Designing a minibinder against BatC

The site on BatC, a protein from Bacteroides, posed a problem of mixed chemistry: a helical surface of aromatic and aliphatic side chains interspersed with lysine and arginine. A binder had to cover the greasy groups while accommodating the positive charges beside them.

Target sequence: MYISSCKYILSAILLIFTINVAAQKAERDYIRKGNRLFNDSTFVEAEVNYRKALEVNPKSTVSMYNLGNTLSQQQKFKEAMEQYVAASNIEKDKPNKLIFTTIWECFFRRLKIMLKR

Starting binder, 73 residues: SERIAKEAEKLFREIDRYMRKFVDKPRLTKEDRKEIRKQLKKFRKKAEKFPPDIRELFEELIDIQEAWVESNE

Folding the sequences together gives this model.
Amino acid sequence: MYISSCKYILSAILLIFTINVAAQKAERDYIRKGNRLFNDSTFVEAEVNYRKALEVNPKSTVSMYNLGNTLSQQQKFKEAMEQYVAASNIEKDKPNKLIFTTIWECFFRRLKIMLKR
Amino acid sequence: SERIAKEAEKLFREIDRYMRKFVDKPRLTKEDRKEIRKQLKKFRKKAEKFPPDIRELFEELIDIQEAWVESNE
């Protein structure tokens, strides 16, 4: 009984490990696709790929920043800020300077657009 | 409208300059957090004078800064 149960437990651990490795690859692939589309200024399609990366890894701060930047290019500033804030909440002990600069650039761009009217 | 644009840009730069003092700190002291909350309250009051769209933008910015201050406790 114990030996059979150990085999099933070990098999489940290996399966979980394999699923995690595949998920990491899928996340990276979606990020790479999003980056290519972003660089080509196809922001709607870039957004789709970064959102898929977040479905695979909901804590992917790289995907949150890239999604935020993509949304900012589409002038969806509120949604962009939500992504930046979400990333900052996960990366509390990482450089506040990058998050600060990104947030301030997003708000400044939004303000300048409002004031041109 | 040009006067409102100048005033809004001035307030934005004022908030930016103030908050940059604390960005490089690895951790905020209890006294820092109190002072920042007080100053953010003053900025919020200054923003009340603007048209609704501009006022709401500043309120969102200030809300994010308040959340950041709270997360550094």

Every structure and effect described here was predicted, and none was measured. In the starting model, binder helix 1 lay along target F100, W104, F108 and L115, while helix 3 met M81, F107, R110 and M114. Each design was made from the parent sequence, meaning the best binder up to that point. All substitutions were in the binder, and all residues numbered above 73 belong to the target.

1. With D to G at position 16 and L to F at position 57, predicted affinity improved. On helix 3, F57 kept the leucine's contacts with target F107, R110, L111 and M114, perhaps filling that patch more fully. G16 only grazed W104, where the aspartate had rested. Binder D53 gained M114 and I54 gained L115, while M19 lost W104. Both substitutions were carried forward, their separate effects unknown.

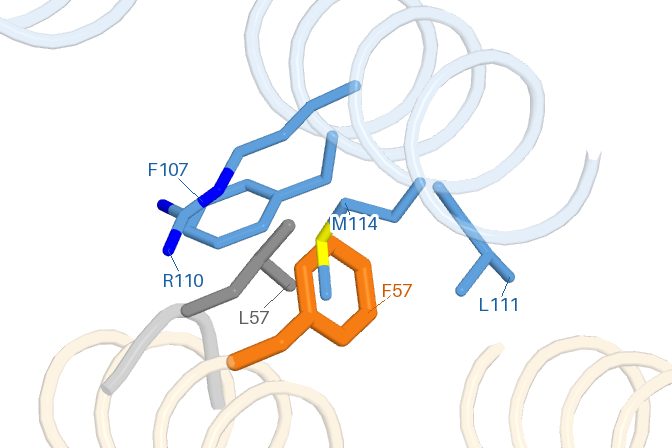
L to F at position 57, with the old side chain gray, the new one orange, and target F107, R110, L111 and M114 blue. Here and below, any dashes link polar atoms that lie close in one sampled model; some don't hold up in repeat predictions, and the text doesn't count them.

2. Next came R to L at position 20 and E to R at position 60. They badly hurt predicted binding, and no reliable complex emerged. In the parent sequence, R20 only brushed target F100, but E60 lay against F107 and formed a salt bridge with R110. An arginine there plausibly turned attraction into repulsion.

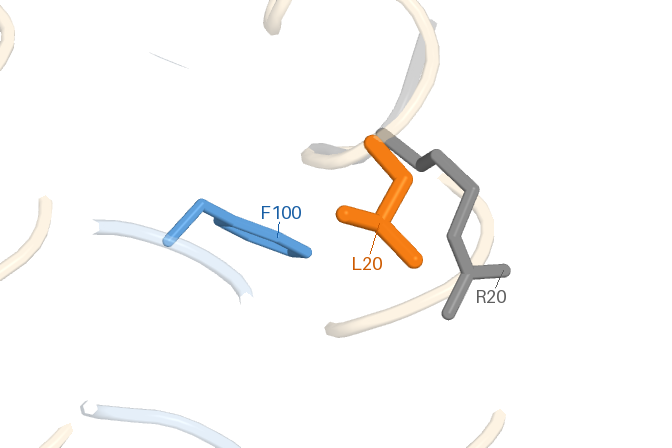
R to L at position 20 near target F100, with the variant laid onto the earlier pose.

3. E to D at position 59, L to V at position 61 and I to V at position 64 together made essentially no difference to predicted binding. Position 59 stayed off the interface. V61 still met target W104 and F107, while V64 kept F107 but lost M81, suggesting that smaller hydrophobic groups could serve here. The parent sequence was retained.

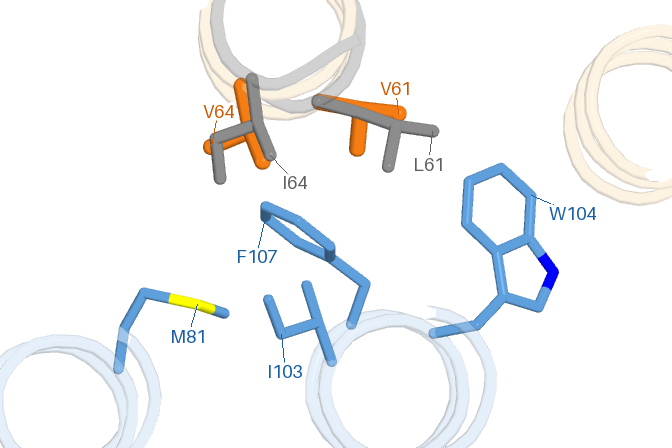
L to V at position 61 and I to V at position 64, with target M81, I103, W104 and F107.

4. The short version for A to H at position 5 and L to K at position 61: worse predicted binding. The variant could not be placed with confidence. A5 had touched target L115, and L61 had sat against W104 and F107, where burying a charged lysine would presumably be costly.

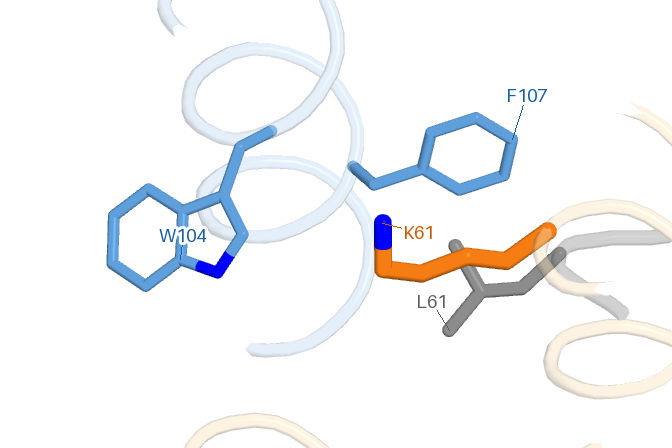
L to K at position 61, with target W104 and F107.

5. In the modelled complex, F to I at position 12, V to L at position 23 and I to W at position 54 reduced affinity. The pose was uncertain. F12 had nestled among target W104, F107, F108 and L111, V23 had met N96, K97 and F100, and I54 had met L115. Losing the ring or crowding either flanking site could have been responsible.

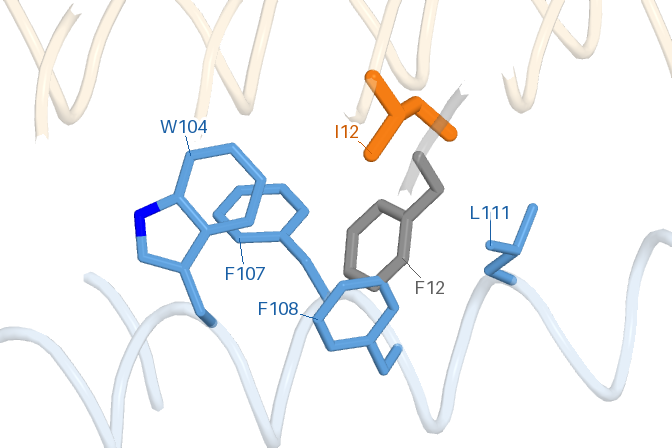
F to I at position 12, with target W104, F107, F108 and L111.

6. For E to K at position 9, F to N at position 12 and R to I at position 13, computed affinity declined. No dependable arrangement was found. E9 had contacted target L115 and R13 had skimmed F108, but the likeliest cost was trading F12 for a small polar amide amid the target's aromatic rings.

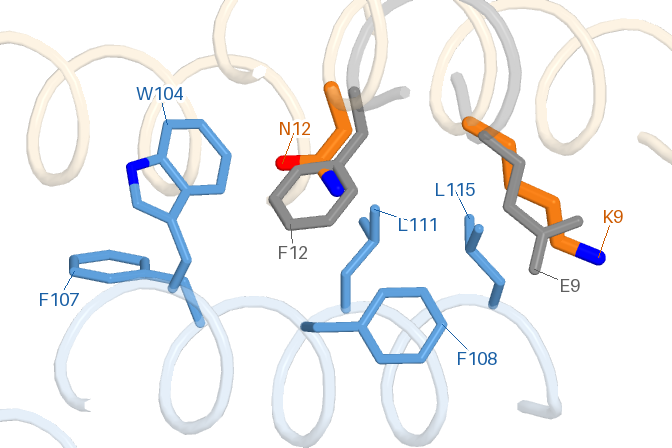
F to N at position 12 and E to K at position 9, with target W104, F107, F108, L111 and L115.

7. Another design combined I to L at position 15, R to M at position 20 and L to K at position 61. It hurt predicted binding. M20 settled against target F100, but positions 15 and 61 both lost W104. Leaving that large indole less covered may have outweighed the gain.

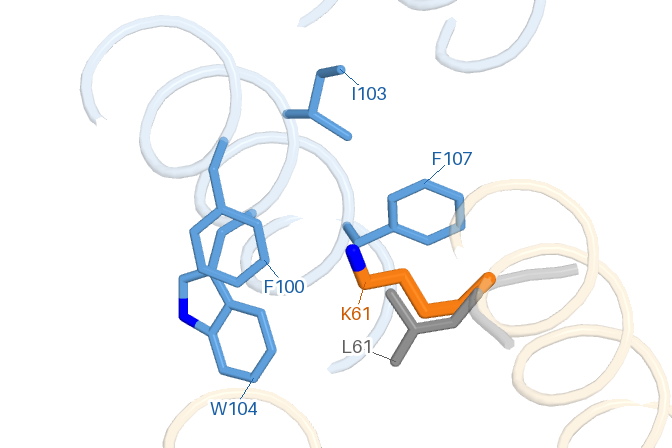
L to K at position 61, with target F100, I103, W104 and F107.

8. I to K at position 15 and E to R at position 60 were expected to impair binding severely. The model gave no trustworthy pose. Positive charges replaced both a hydrophobic contact with target W104 and the acidic partner of R110. Design 2 shared R60 and also fell steeply, which implicated that arginine without isolating it.

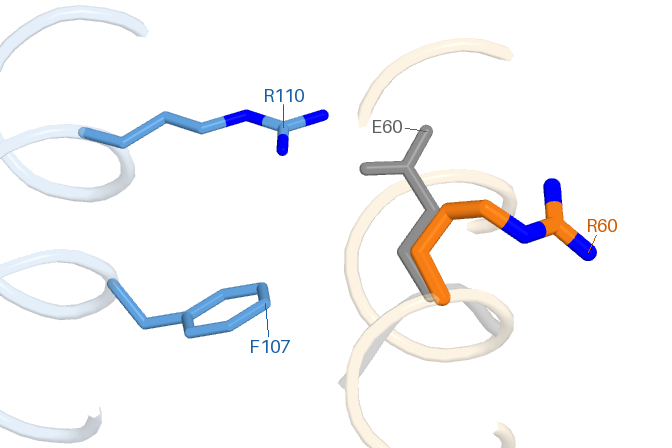
E to R at position 60 near target F107 and R110, with the variant laid onto the earlier pose.

9. In brief, E to L at position 9, D to A at position 24 and L to V at position 61 meant better predicted binding. L9 kept target L115, arguably a better match for leucine than for glutamate, and V61 kept W104 and F107. A24 gave up a faint contact with K97. Elsewhere, binder R20 settled onto F100 and E60 added a salt bridge with K78. All three substitutions entered the parent sequence.

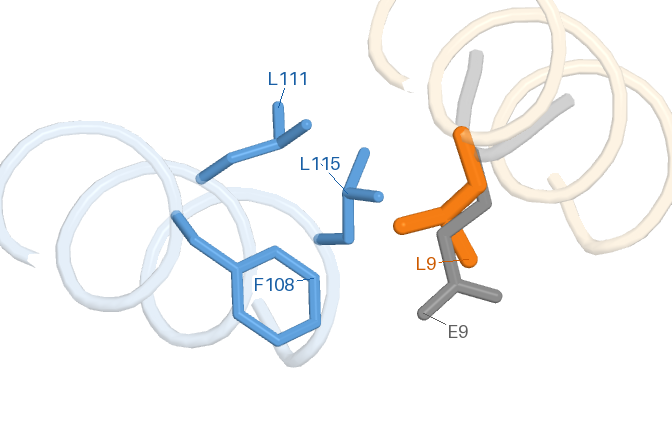
E to L at position 9, with target F108, L111 and L115.

10. F to I at position 12 with F to W at position 57 was predicted to be a strongly affinity-reducing change. No convincing complex formed. Both phenylalanines had rested on target F107 and L111, so isoleucine may have left a gap while tryptophan overfilled the neighbouring space.

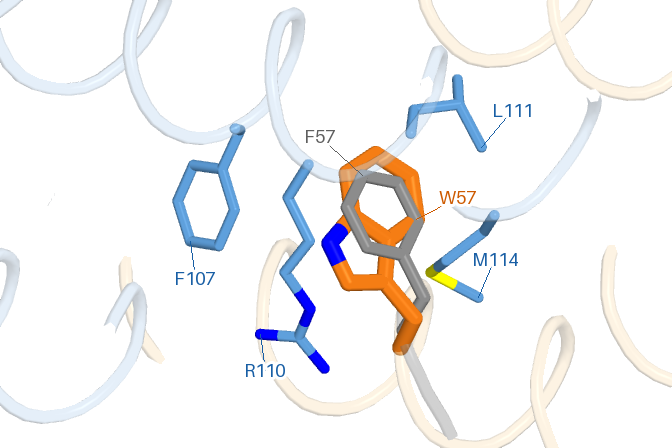
F to W at position 57 near target F107, R110, L111 and M114, with the variant laid onto the earlier pose.

11. With K to F at position 25 and E to Y at position 60, expected affinity declined. F25, in a loop, made no lasting contact where the lysine had grazed target N96. Y60 lay against K78, M81 and F107, but this packing apparently did not repay the lost salt bridges with K78 and R110.

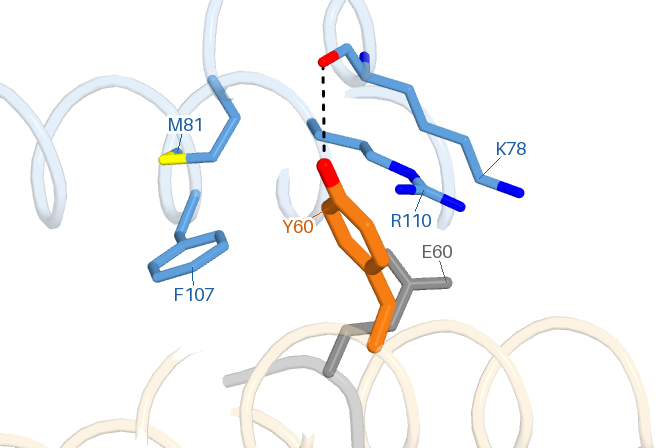
E to Y at position 60, with target K78, M81, F107 and R110.

12. Then came V to D at position 61 and I to T at position 64, which hurt modelled binding. D61 kept target F107 but lost W104, and binder I15 lost W104 too. Although T64 added F77 to its contacts with M81 and F107, polar groups seemed poorly suited to this greasy stretch.

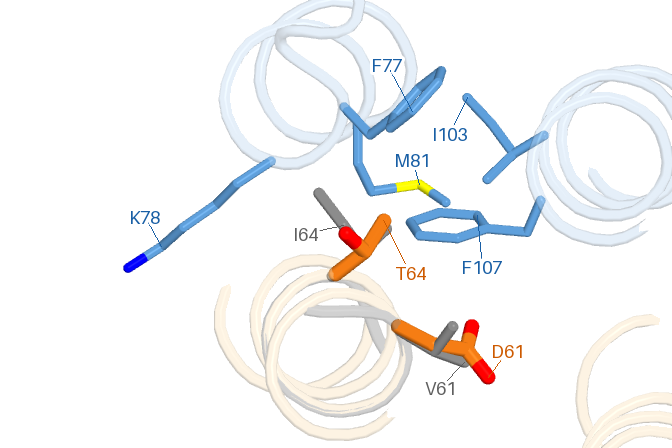
V to D at position 61 and I to T at position 64 near target F77, M81 and F107, with the old binder laid onto the new pose.

13. L to I at position 9, R to P at position 20 and F to I at position 57 were predicted to weaken binding greatly. The binder's placement was unresolved. Proline may have distorted helix 1 where R20 had met target F100, and I57 lacked the ring that had covered F107 and M114. The change beside L115 was chemically milder.

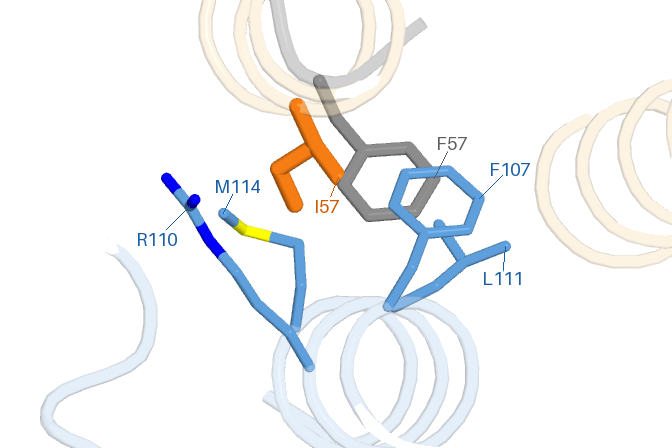
F to I at position 57, with target F107, R110, L111 and M114.

14. The short version for A to P at position 8 and L to G at position 9: about the same computed binding. P8 still touched target L115, whereas G9 only skimmed L111 and L115. Proline and glycine usually destabilize helices, and the contacts did not explain the tolerance. Neither was kept.

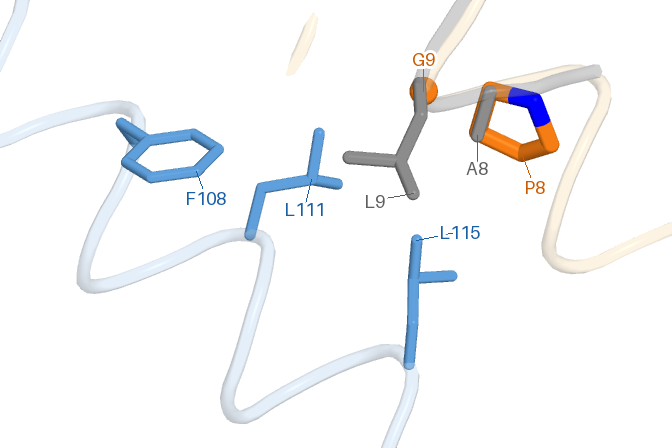
A to P at position 8 and L to G at position 9, with target F108, L111 and L115.

15. In the computed complex, A to I at position 67 with N to Q at position 72 enhanced affinity. Unlike alanine, I67 reached target K78 and M81, plausibly extending the hydrophobic face of helix 3. Q72 made only glancing contact with K94 and N96. Binder I64 gained F77 and K78, while E60 exchanged its K78 salt bridge for contact with F107. Both substitutions were kept.

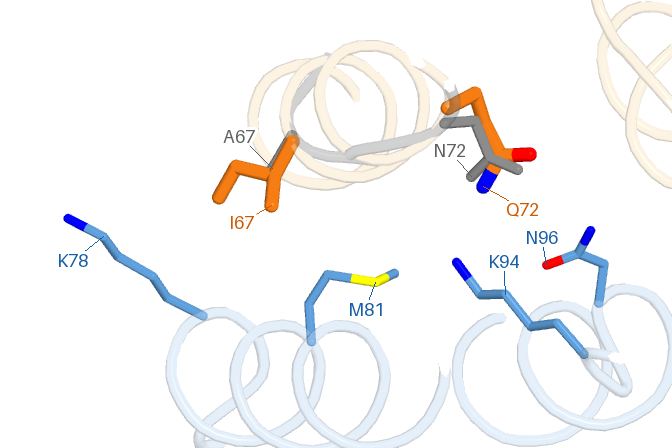
A to I at position 67 and N to Q at position 72 near target K78, M81, K94 and N96, with the old binder laid onto the new pose.

16. For F to Y at position 12 and V to T at position 23, predicted affinity fell. Y12 retained the ring's contacts and added hydrogen bonding to the backbone of target W104 and F108. T23 kept F100 but lost N96 and K97, and binder R20 lost F100. Stripping water from the new hydroxyls may have cost more than it returned.

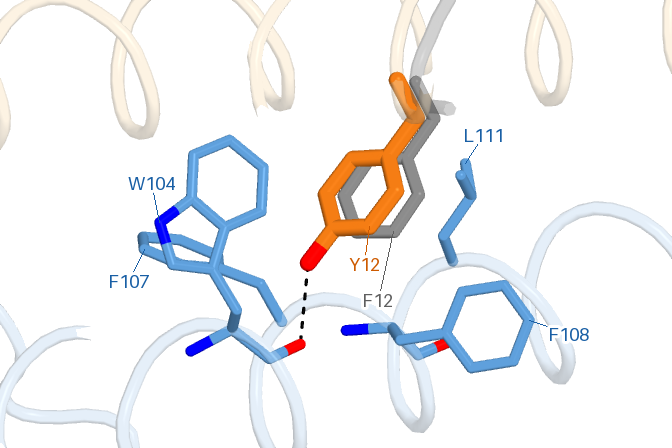
F to Y at position 12, with target W104, F107, F108 and L111.

17. The next design carried I to D at position 64 and W to L at position 68. It hurt predicted binding sharply. D64 held target F107 but lost F77, K78 and I103. L68 gave up the tryptophan's packing against M81 and its hydrogen bond to N96. Binder I67 lost M81 and S71 lost V85, suggesting that this end of helix 3 had loosened.

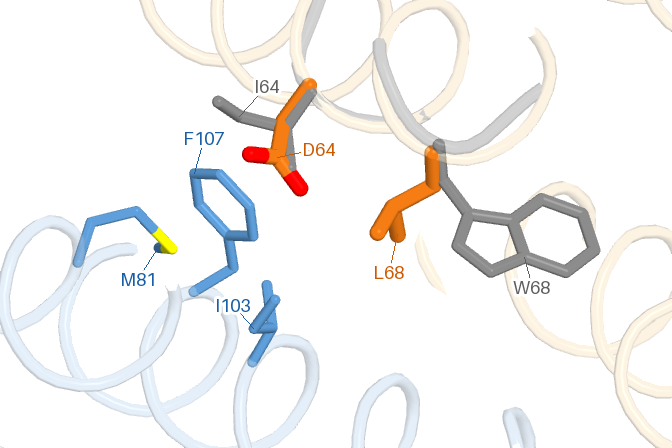
I to D at position 64 and W to L at position 68 near target M81, I103 and F107, with the old binder laid onto the new pose.

18. E to R at position 2 and I to V at position 64 were predicted to improve binding. Position 2 stayed clear of the target. V64 kept target F77, K78, I103 and F107 and added M81, while binder D63 formed a salt bridge with K78. Valine may have let the helix sit closer, though it also appeared in the neutral design 3, so context or R2 may have mattered. Both substitutions were carried forward.

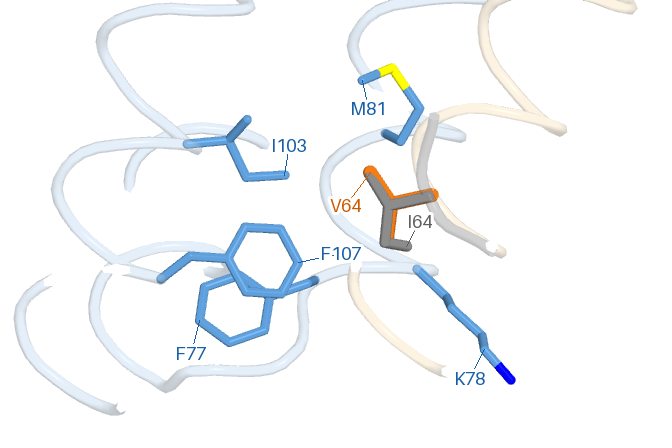
I to V at position 64, with target F77, K78, M81, I103 and F107.

19. In brief, F to Q at position 57 and D to L at position 63 meant much worse predicted binding. No pose could be trusted. Glutamine put a polar group where the ring had met target F107, R110, L111 and M114, and leucine could not pair with the charge of K78. Either loss could have contributed.

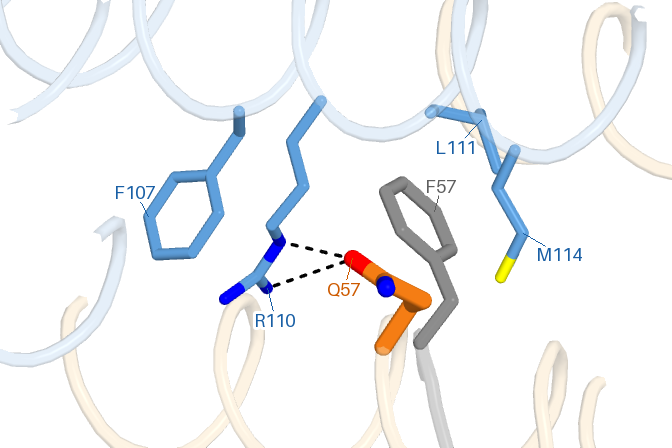
F to Q at position 57, with target F107, R110, L111 and M114.

Design 18 was the best overall, with far better predicted binding than the start and a confidently modelled interface.

Final sequence: SRRIAKEALKLFREIGRYMRKFVAKPRLTKEDRKEIRKQLKKFRKKAEKFPPDIREFFEEVIDVQEIWVESQE

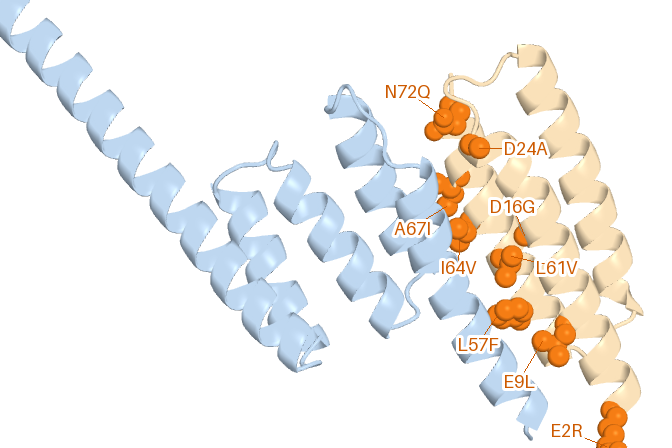
The whole final complex, with the target pale blue, the binder pale orange and side chains that differ from the start as orange spheres.

The predictions favored a hydrophobic core with phenylalanine at binder positions 12 and 57, covering the target from W104 to M114. Around it they favored aliphatic side chains: I15 and V61 against target W104, V23 against K97 and F100, and V64 and I67 against K78 and M81. Binder W68 supplied further packing and a hydrogen bond to target N96, while acidic E60 and D63 paired with target R110 and K78, respectively. Positions 8 and 9 appeared more forgiving.

The predictions disfavored designs that replaced either phenylalanine, put charged or polar groups at positions 15, 61 or 64, or removed the acid at position 60, especially for arginine. Because substitutions always came in groups, these preferences for individual positions remain inferences.